Q: The target is DNA polymerase III subunit epsilon from Campylobacterales: MKSNKNFYMGLIDRLKKAPIDFDDFLDILSRHKERFFDNPELEFELLLSNGFPLDIEENKVFLKTTKTLIPEQTFCIVDIETNGGHVNKGHQIIEIGAVKYRNGEIIDSFESLVYAKDIPEYIQSVTNITPKMLENAPFLKNVLEKFKLFLEDDVFVAHDIKFDYNFISSSLEKYHLGKLYNRKLCTIDLARRTIKAEKYGLKSLKELLNIDIDNHHRAYSDALSTTYILKESLKHISKEIQTVEDLINFSKSAKPVMPKMEVNHGKREQKKDNIEKEN

The starting design is a 93-residue minibinder: MKEEIDFDDIIEAIIEIFKEDAEEIRKVLKKILEKLKKNKHKKITKEELNQILKFFLKYLKKIRKKKSKRSRRNRIKIMIIIQPLKKKFFRKK

A model of the two together, with the target as the first chain:
């Protein structure tokens, strides 16, 4: 018996190879034991509404990110602050910050505090979020609904993506708002293949790249900083990496591809094999 | 904490979603919701849920063709409404 996670990972792998006939896709959904709706057409709509970037063309379902060029893709860079590490222990999001980035430009932003009864003192010290800041903040369910409308089916981007993605997805499930099906891009993974650094934590990369944004532990400031790290990484990808799926695959590759550094003060620019060292 | 969805919430959300969209679909949905509103129950029966799901599916299939940002947001809003409704009915049996 496959787990729910393995089912959708396998479905993505199939869609990366070729589109799937729409009736065949519905049959696949109808056989999934952990489906939410028994009607597979409703289940298809649920996937679309919860961020799975699917579309239909010539009666075939395809993964949009296999055809979307990197400059055409909206990336949603997300950071959260929480009052603990585990949704199943009653911990919750206390702040969300997000930035939409496309083609070199920040095109939208999202920011909200979240009402919470308690914030452990050590979390207050590292986040600078106090109970007074949260006493009139909107409730988590309402913030999550607004965040879903902001996120849509854009690529979910985060620095160390597992925590943010899984915490938000689990929080949505708690309120019966589904789970996330968005494609993911981890800026740590991408930076390891595009930026030469000793450490790839957010603080270290901010110092290396001279990113000076106040409130280092606030979710929006960190989402914005992560956006600039993404922008820097995208300058250094090979031109052969053209689609969003190419980019995601590259970010997980075993052999990082670092752009060659050309001689930027030299006059003779690009005799690459003749000039292995710059002066 | 109170129950988060009731008939009035459903009716308001549906009227908001459809007020600028296909008038004929709005009329059919309004008739169904007015019937459901008369009962003034905080809970929706399985049969009423099935009627609502059928109507929303018909609408979702129609707006999928439009591919606009507004249609994508409307799909999300509709799913925000109907996912908790399904959970509520399975809890009751």
């Amino acid at each position: 018996m496959k787990s729910n996670k393995n089912f959708y990972m396998g479905l993505i792998d199939r869609l990366k190879k070729a589109p799937i006939d729409f009736d065949d896709f519905l049959d696949i959904l109808s056989r999934h034991k952990e489906r939410f709706f028994d009607n597979p057409e409703l289940e298809f709509e649920l996937l679309l509404s919860n961020g799975f970037p699917l579309d239909i063309e010539e009666n075939k379902v395809f993964l949009k990110t296999t055809k979307t060029l990197i400059p055409e893709q909206t990336f949603c860079i997300v950071d959260i602050e929480t009052n603990g590490g585990h949704v199943n222990k009653g911990h919750q999001i206390i702040e969300i910050g997000a930035v939409k980035y496309r083609n070199g430009e920040i095109i939208d932003s999202f920011e909200s505090l979240v009402y919470a009864k308690d914030i452990p003192e050590y979390i207050q010290s590292v986040t600078n979020i106090t109970p007074k800041m949260l006493e009139n903040a909107p409730f988590l369910k309402n913030v999550l609904e607004k965040f879903k409308l902001f996120l849509e089916d854009d690529v979910f981007v985060a620095h160390d993506i597992k925590f943010d993605y899984n915490f938000i997805s689990s929080s949505l499930e708690k309120y019966h708002l589904g789970k996330l099906y968005n494609r993911k891009l981890c800026t740590i993974d991408l930076a390891r293949r595009t930026i030469k650094a000793e450490k790839y934590g957010l603080k270290s990369l901010k110092e290396l790249l001279n990113i000076d944004i106040d409130n280092h532990h606030r979710a929006y400031s960190d989402a914005l900083s992560t956006t600039y790290i993404l922008k820097e990484s995208l300058k250094h990808i090979s031109k052969e990496i053209q689609t969003v799926e190419d980019l995601i695959n590259f970010s997980k590759s075993a052999k990082p591809v670092m752009p060659k550094m050309e001689v930027n003060h030299g006059k003779r620019e690009q005799k690459k094999d003749n000039i292995e060292k710059e002066n | 904490m109170k129950e988060e969805i009731d008939f009035d919430d459903i009716i308001e959300a549906i009227i908001e979603i459809f007020k600028e969209d296909a008038e004929e679909i709005r009329k059919v949905l309004k008739k169904i919701l007015e019937k459901l509103k008369k009962n003034k129950h905080k809970k929706i029966t399985k049969e009423e849920l099935n009627q609502i799901l059928k109507f929303f599916l018909k609408y979702l299939k129609k707006i999928r063709k439009k591919k606009s940002k507004r249609s994508r947001r409307n799909r999300i809003k509709i799913m925000i409404i109907i996912q908790p409704l399904k959970k509520k009915f399975f809890r009751k049996k």

Where do they meet?

A: All structures and outcomes here are computed predictions, not measurements. The binder's third helix lies against target Phe37, Glu41, Leu42 and Glu45. Its fourth spans target Phe36, Leu46, Leu149, Glu152 and His176, so the site mixes hydrophobic and acidic side chains.

Q: Binder Leu57 touches target Glu41 and Leu42, and Lys77 touches target Leu149. True or false: p.Leu57His with p.Lys77Pro changes predicted binding very little.

A: False; it deteriorates sharply, and no reliable pose emerges. Proline probably disrupts the fourth helix, though the histidine may also contribute. The starting design remains the current lead.

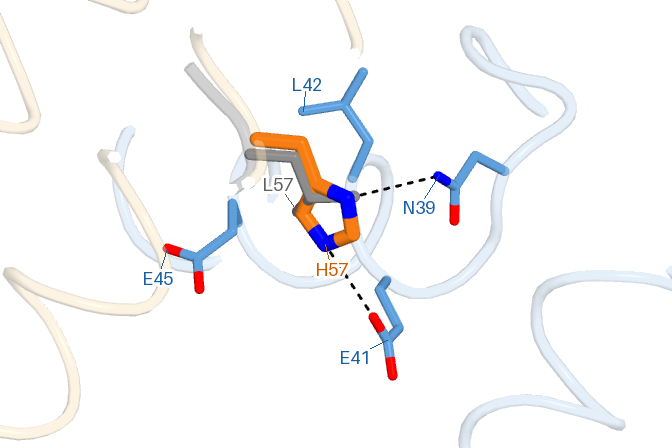
Binder edit p.Leu57His, old side chain gray and new orange, is shown with target Asn39, Glu41, Leu42 and Glu45 in blue. Here and below, any dashes link polar atoms that lie close in one sampled model; the text follows the consensus of the predictions, so the two can differ.

Q: Binder Ile82 rests on target Phe37. Would p.Ile82Ala be worth keeping?

A: Yes, predicted binding improves, making this the current lead. Alanine only grazes Phe37. Binder Arg75 trades a hydrogen bond to target Ser49's backbone for contact with Leu48, and binder Arg64 leaves target Phe44. A smaller side chain may let the helix settle better.

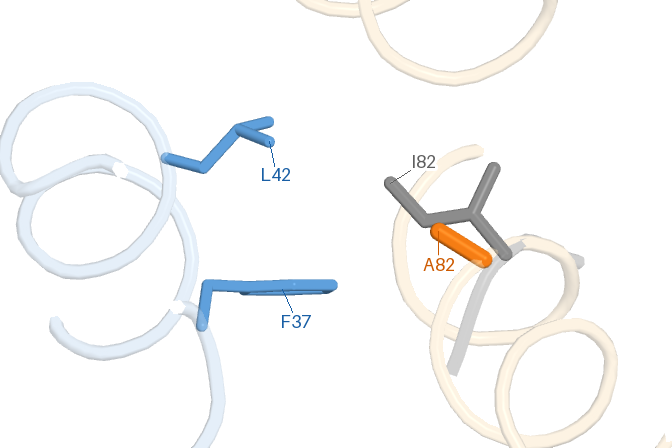
Edit p.Ile82Ala is shown with target Phe37 and Leu42.

Q: Binder Leu53 sits against target Phe37 and Leu42. Does the p.Leu53Phe variant enhance binding?

A: No, predicted binding is about the same, so leucine stays. Phenylalanine meets the same residues, suggesting that either hydrophobic side chain serves.

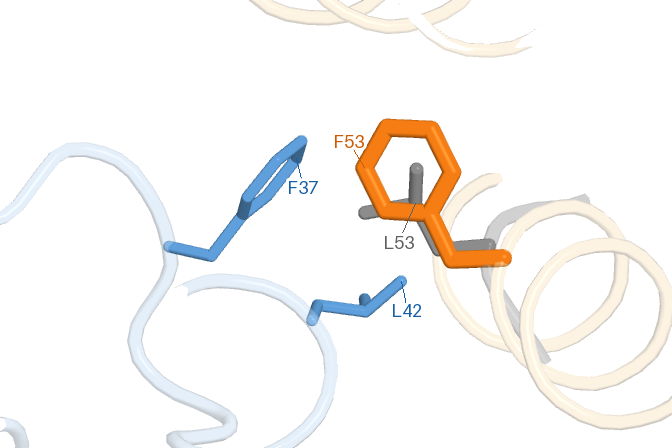
Edit p.Leu53Phe is shown with target Phe37 and Leu42.

Q: Binder Leu60 touches target Glu45, and Ile76 touches target Lys148, Leu149 and Glu152. In which direction does p.Leu60Tyr with p.Ile76Arg push binding?

A: Steeply downward in the prediction, with no dependable placement of the binder. Arginine may be hard to bury beside Lys148 and Leu149, or tyrosine may crowd Glu45.

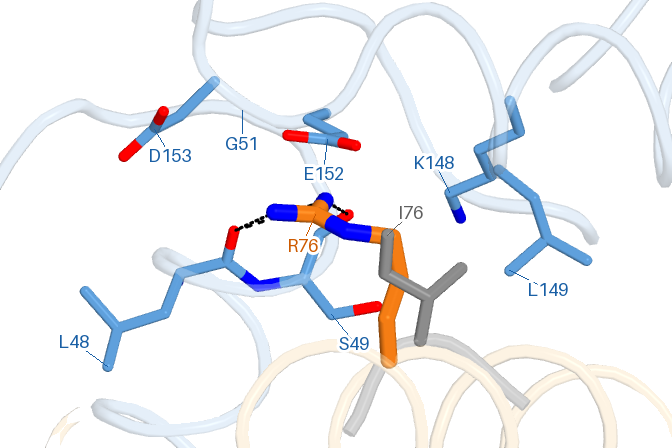
Edit p.Ile76Arg is shown with target residues including Lys148, Leu149 and Glu152.

Q: Binder Arg64 forms a salt bridge with target Glu45 and touches Ile56. Should I expect p.Arg64Lys to boost binding?

A: No, expect a decline. Lysine keeps the salt bridge but loses Ile56, and contacts shift on the fourth helix. Arginine's reach and broad tip seem to matter beyond its charge.

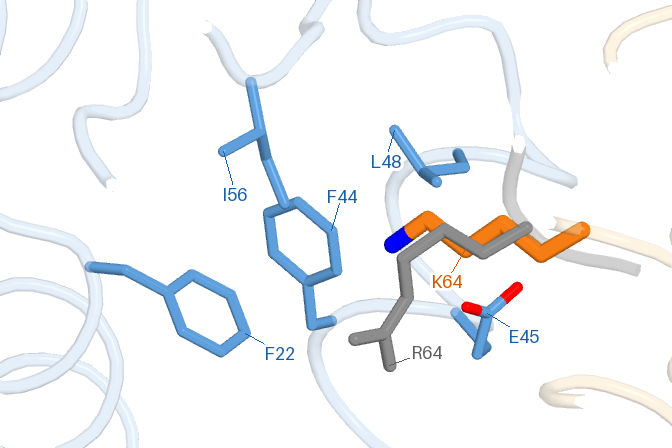
Edit p.Arg64Lys is shown with target residues including Phe44, Glu45 and Ile56.

Q: Binder Glu3 grazes target Lys141 and Tyr175, Leu60 meets target Glu45, and Arg73 meets target Leu149. True or false: combining p.Glu3Tyr, p.Leu60Lys and p.Arg73Tyr changes binding very little.

A: False; predicted binding deteriorates greatly, and the pose becomes uncertain. Lysine might seem a natural partner for Glu45, but leucine's nonpolar packing may matter more. The other edits could also be responsible.

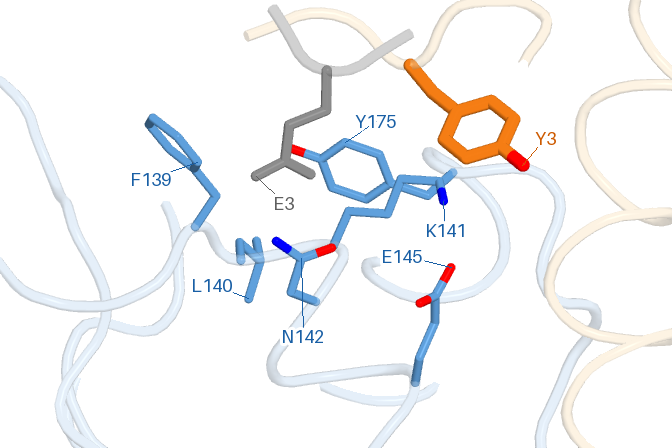
Edit p.Glu3Tyr, overlaid on the earlier design's pose, is shown with target residues including Phe139, Lys141 and Tyr175.

Q: Binder Leu60 and Lys77 touch target Glu45 and Leu149 respectively, while Met79 contacts target Phe37, Glu45, Leu46 and Ser49. Would p.Leu60Ser, p.Lys77Trp and p.Met79Tyr together be worth keeping?

A: No, predicted binding declines heavily. Serine hydrogen-bonds to Glu45, but the pose shifts: tryptophan takes over much of methionine's patch, tyrosine finds no stable partner, and binder Arg72 loses its salt bridge to target Glu152. The bulky rings may not fit the original arrangement.

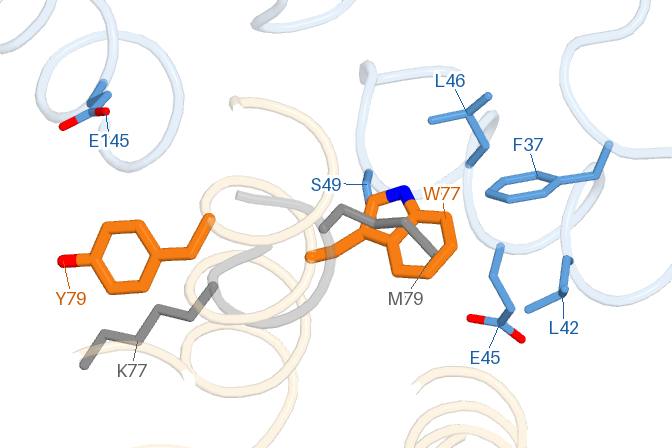
Edits p.Met79Tyr and p.Lys77Trp, with the old binder overlaid on the new pose, are shown with target residues including Phe37, Glu45 and Ser49.

Q: Binder Lys61 forms a salt bridge with target Glu41, and Glu3 skims target Lys141 and Tyr175. Does the variant with p.Glu3Tyr and p.Lys61Asp enhance binding?

A: No, it reduces predicted binding. Tyrosine settles against target Lys141, Tyr175 and His176, but aspartate makes no lasting contact. Replacing a salt bridge with like charges plausibly outweighs the added packing.

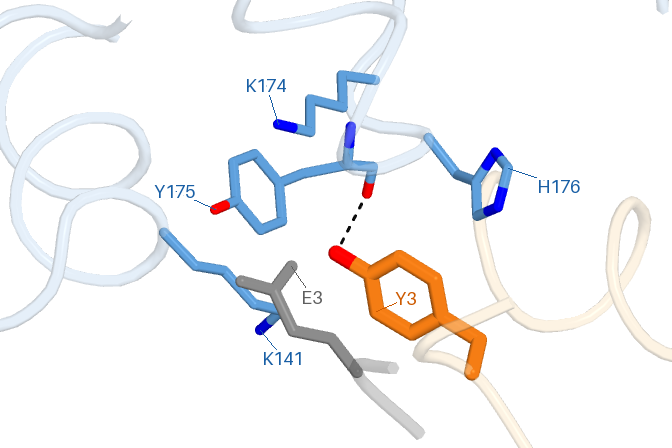
Edit p.Glu3Tyr, with the old binder overlaid on the new pose, is shown with target Lys141, Lys174, Tyr175 and His176.

Q: Binder Leu53 covers target Phe37 and Leu42, and Leu60 lies against target Glu45. Which way does p.Leu53Arg with p.Leu60Met push binding?

A: Far downward, as modelled. Methionine still meets Glu45, whereas arginine loses Phe37 and hardly reaches Leu42. Since phenylalanine is tolerated at 53, a charge on this hydrophobic patch is the likelier cause, though methionine is not cleared.

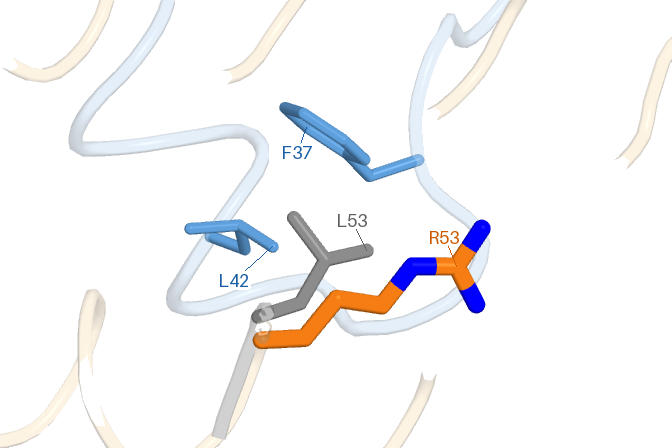
Edit p.Leu53Arg is shown with target Phe37 and Leu42.

Q: Binder Arg64 and Arg72 pair with target Glu45 and Glu152 respectively, and Met79 lies on the patch around target Leu46. Should I expect a boost from p.Arg64Glu, p.Arg72Leu and p.Met79Arg together?

A: No, expect a large decline, with no trustworthy pose. The edits remove the partners of those glutamates and put a charge near Leu46, and any of this could hurt.

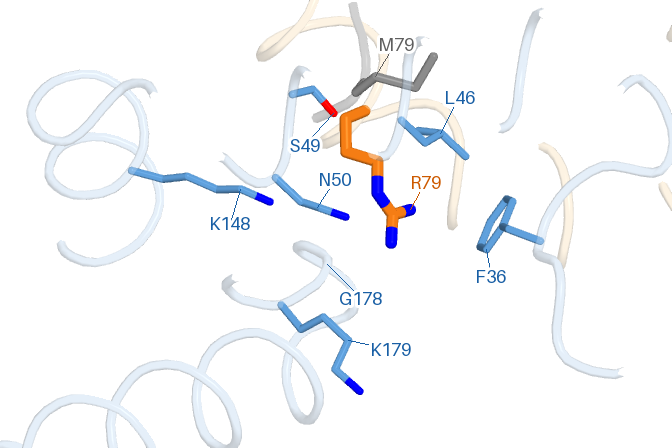
Edit p.Met79Arg is shown with target residues including Phe36, Leu46 and Ser49.

Q: Binder Gln83 touches target Phe36 and Leu46. True or false: p.Gln83Tyr changes binding very little.

A: False; predicted binding deteriorates. Tyrosine keeps those neighbors and adds target His176 and Gly178, while binder Arg75 loses target Leu48. The ring may nudge the helix, but the contacts do not clearly explain the decline.

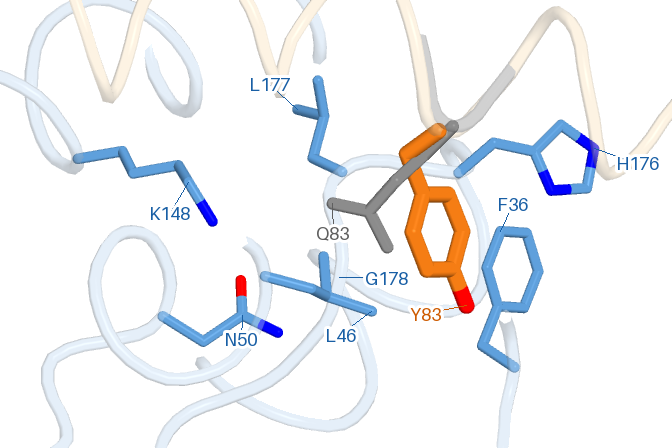
Edit p.Gln83Tyr is shown with target residues including Phe36, Leu46, His176 and Gly178.

Q: Binder Lys77 meets target Leu149, Met79 meets target Phe37, Glu45, Leu46 and Ser49, and Gln83 meets target Phe36 and Leu46. Would p.Lys77Leu, p.Met79Ile and p.Gln83Ile together be worth adopting?

A: Yes, predicted binding improves, and all three join Ala82 in the current lead. Leu77 keeps Leu149, Ile79 gives up only Phe37, and Ile83 adds target His176. Binder Ala82 now rests on Phe37 and Ile5 on target Lys141, although losses include binder Lys67's salt bridge to target Asp55. Medium-sized aliphatic side chains seem to suit this face, but no single edit can be credited.

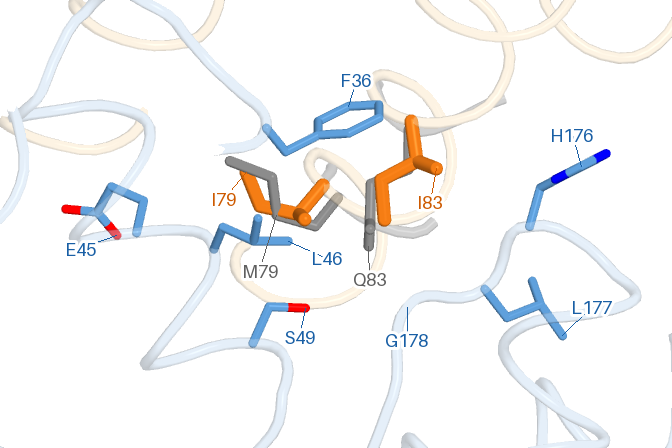
Edits p.Gln83Ile and p.Met79Ile are shown with target residues including Phe36, Leu46, Ser49 and His176.

Q: Binder Phe55, in the third helix, has no consistent target contact, and Arg73 touches target Leu149. Does the variant with p.Phe55Leu and p.Arg73His enhance binding?

A: Yes, it enhances predicted binding and becomes the current lead. Leu55 still lacks a regular partner and His73 still touches Leu149, so the contacts leave the gain unexplained.

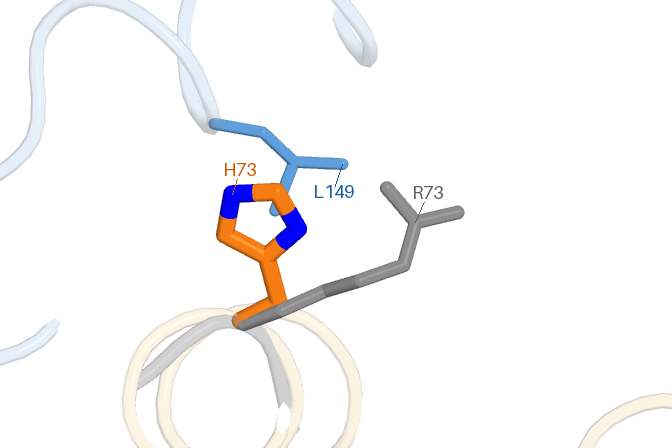
Edit p.Arg73His is shown with target Leu149.

Q: Binder Ile80 rests on target Leu177. In which direction does p.Ile80Met push binding?

A: Downward, by prediction. Methionine also reaches target Glu145, Lys148 and Leu149, but binder Lys65 loses its salt bridge to target Asp55 and its hydrogen bond to Ile56's backbone. The longer side chain may shift the binder at that loop's expense.

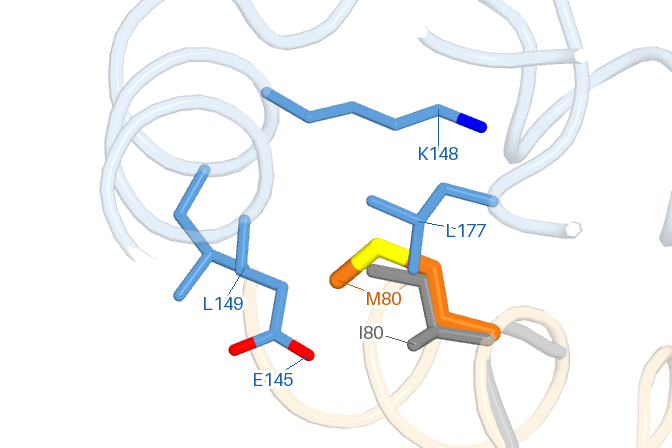
Edit p.Ile80Met is shown with target Glu145, Lys148, Leu149 and Leu177.

Q: Which design is best overall?

A: The one carrying p.Phe55Leu, p.Arg73His, p.Lys77Leu, p.Met79Ile, p.Ile82Ala and p.Gln83Ile, predicted to bind far better than the start: MKEEIDFDDIIEAIIEIFKEDAEEIRKVLKKILEKLKKNKHKKITKEELNQILKLFLKYLKKIRKKKSKRSRHNRILIIIIAIPLKKKFFRKK

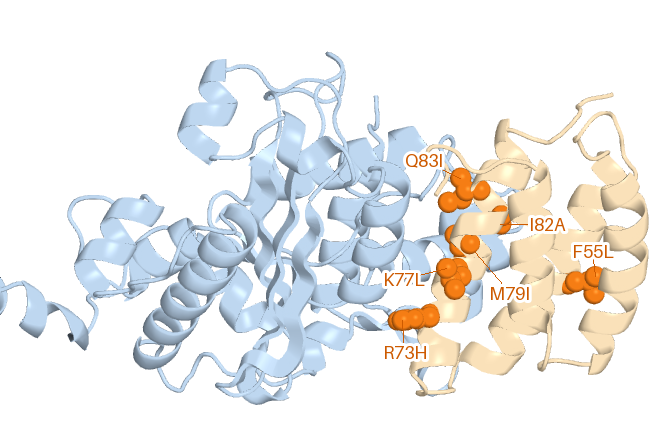
The final complex shows the target in pale blue and the binder in pale orange, with side chains that differ from the start as orange spheres.

Q: What does this target want from a binder?

A: The predictions favor hydrophobic packing flanked by positive charges. On the third helix, binder Leu53 and Leu57 cover the target's Phe37 and Leu42 patch, and Leu60 lies against target Glu45. On the fourth, isoleucines at 76, 79, 80 and 83, with Leu77, cover target Phe36, Leu46, Leu149 and Leu177, and a small residue suits 82. Leu55 and His73 are favored as a pair. Binder Lys61, Arg64, Lys65 and Arg72 meet target Glu41, Glu45, Asp55 and Glu152 respectively.

The predictions disfavor lysine at 64, methionine at 80 and tyrosine at 83, even though the latter two touch more of the target. On evidence from combined edits only, they also argue against replacing Leu60, acids at 61 or 64, arginine at 53, 76 or 79, proline at 77, and large rings at 77 and 79.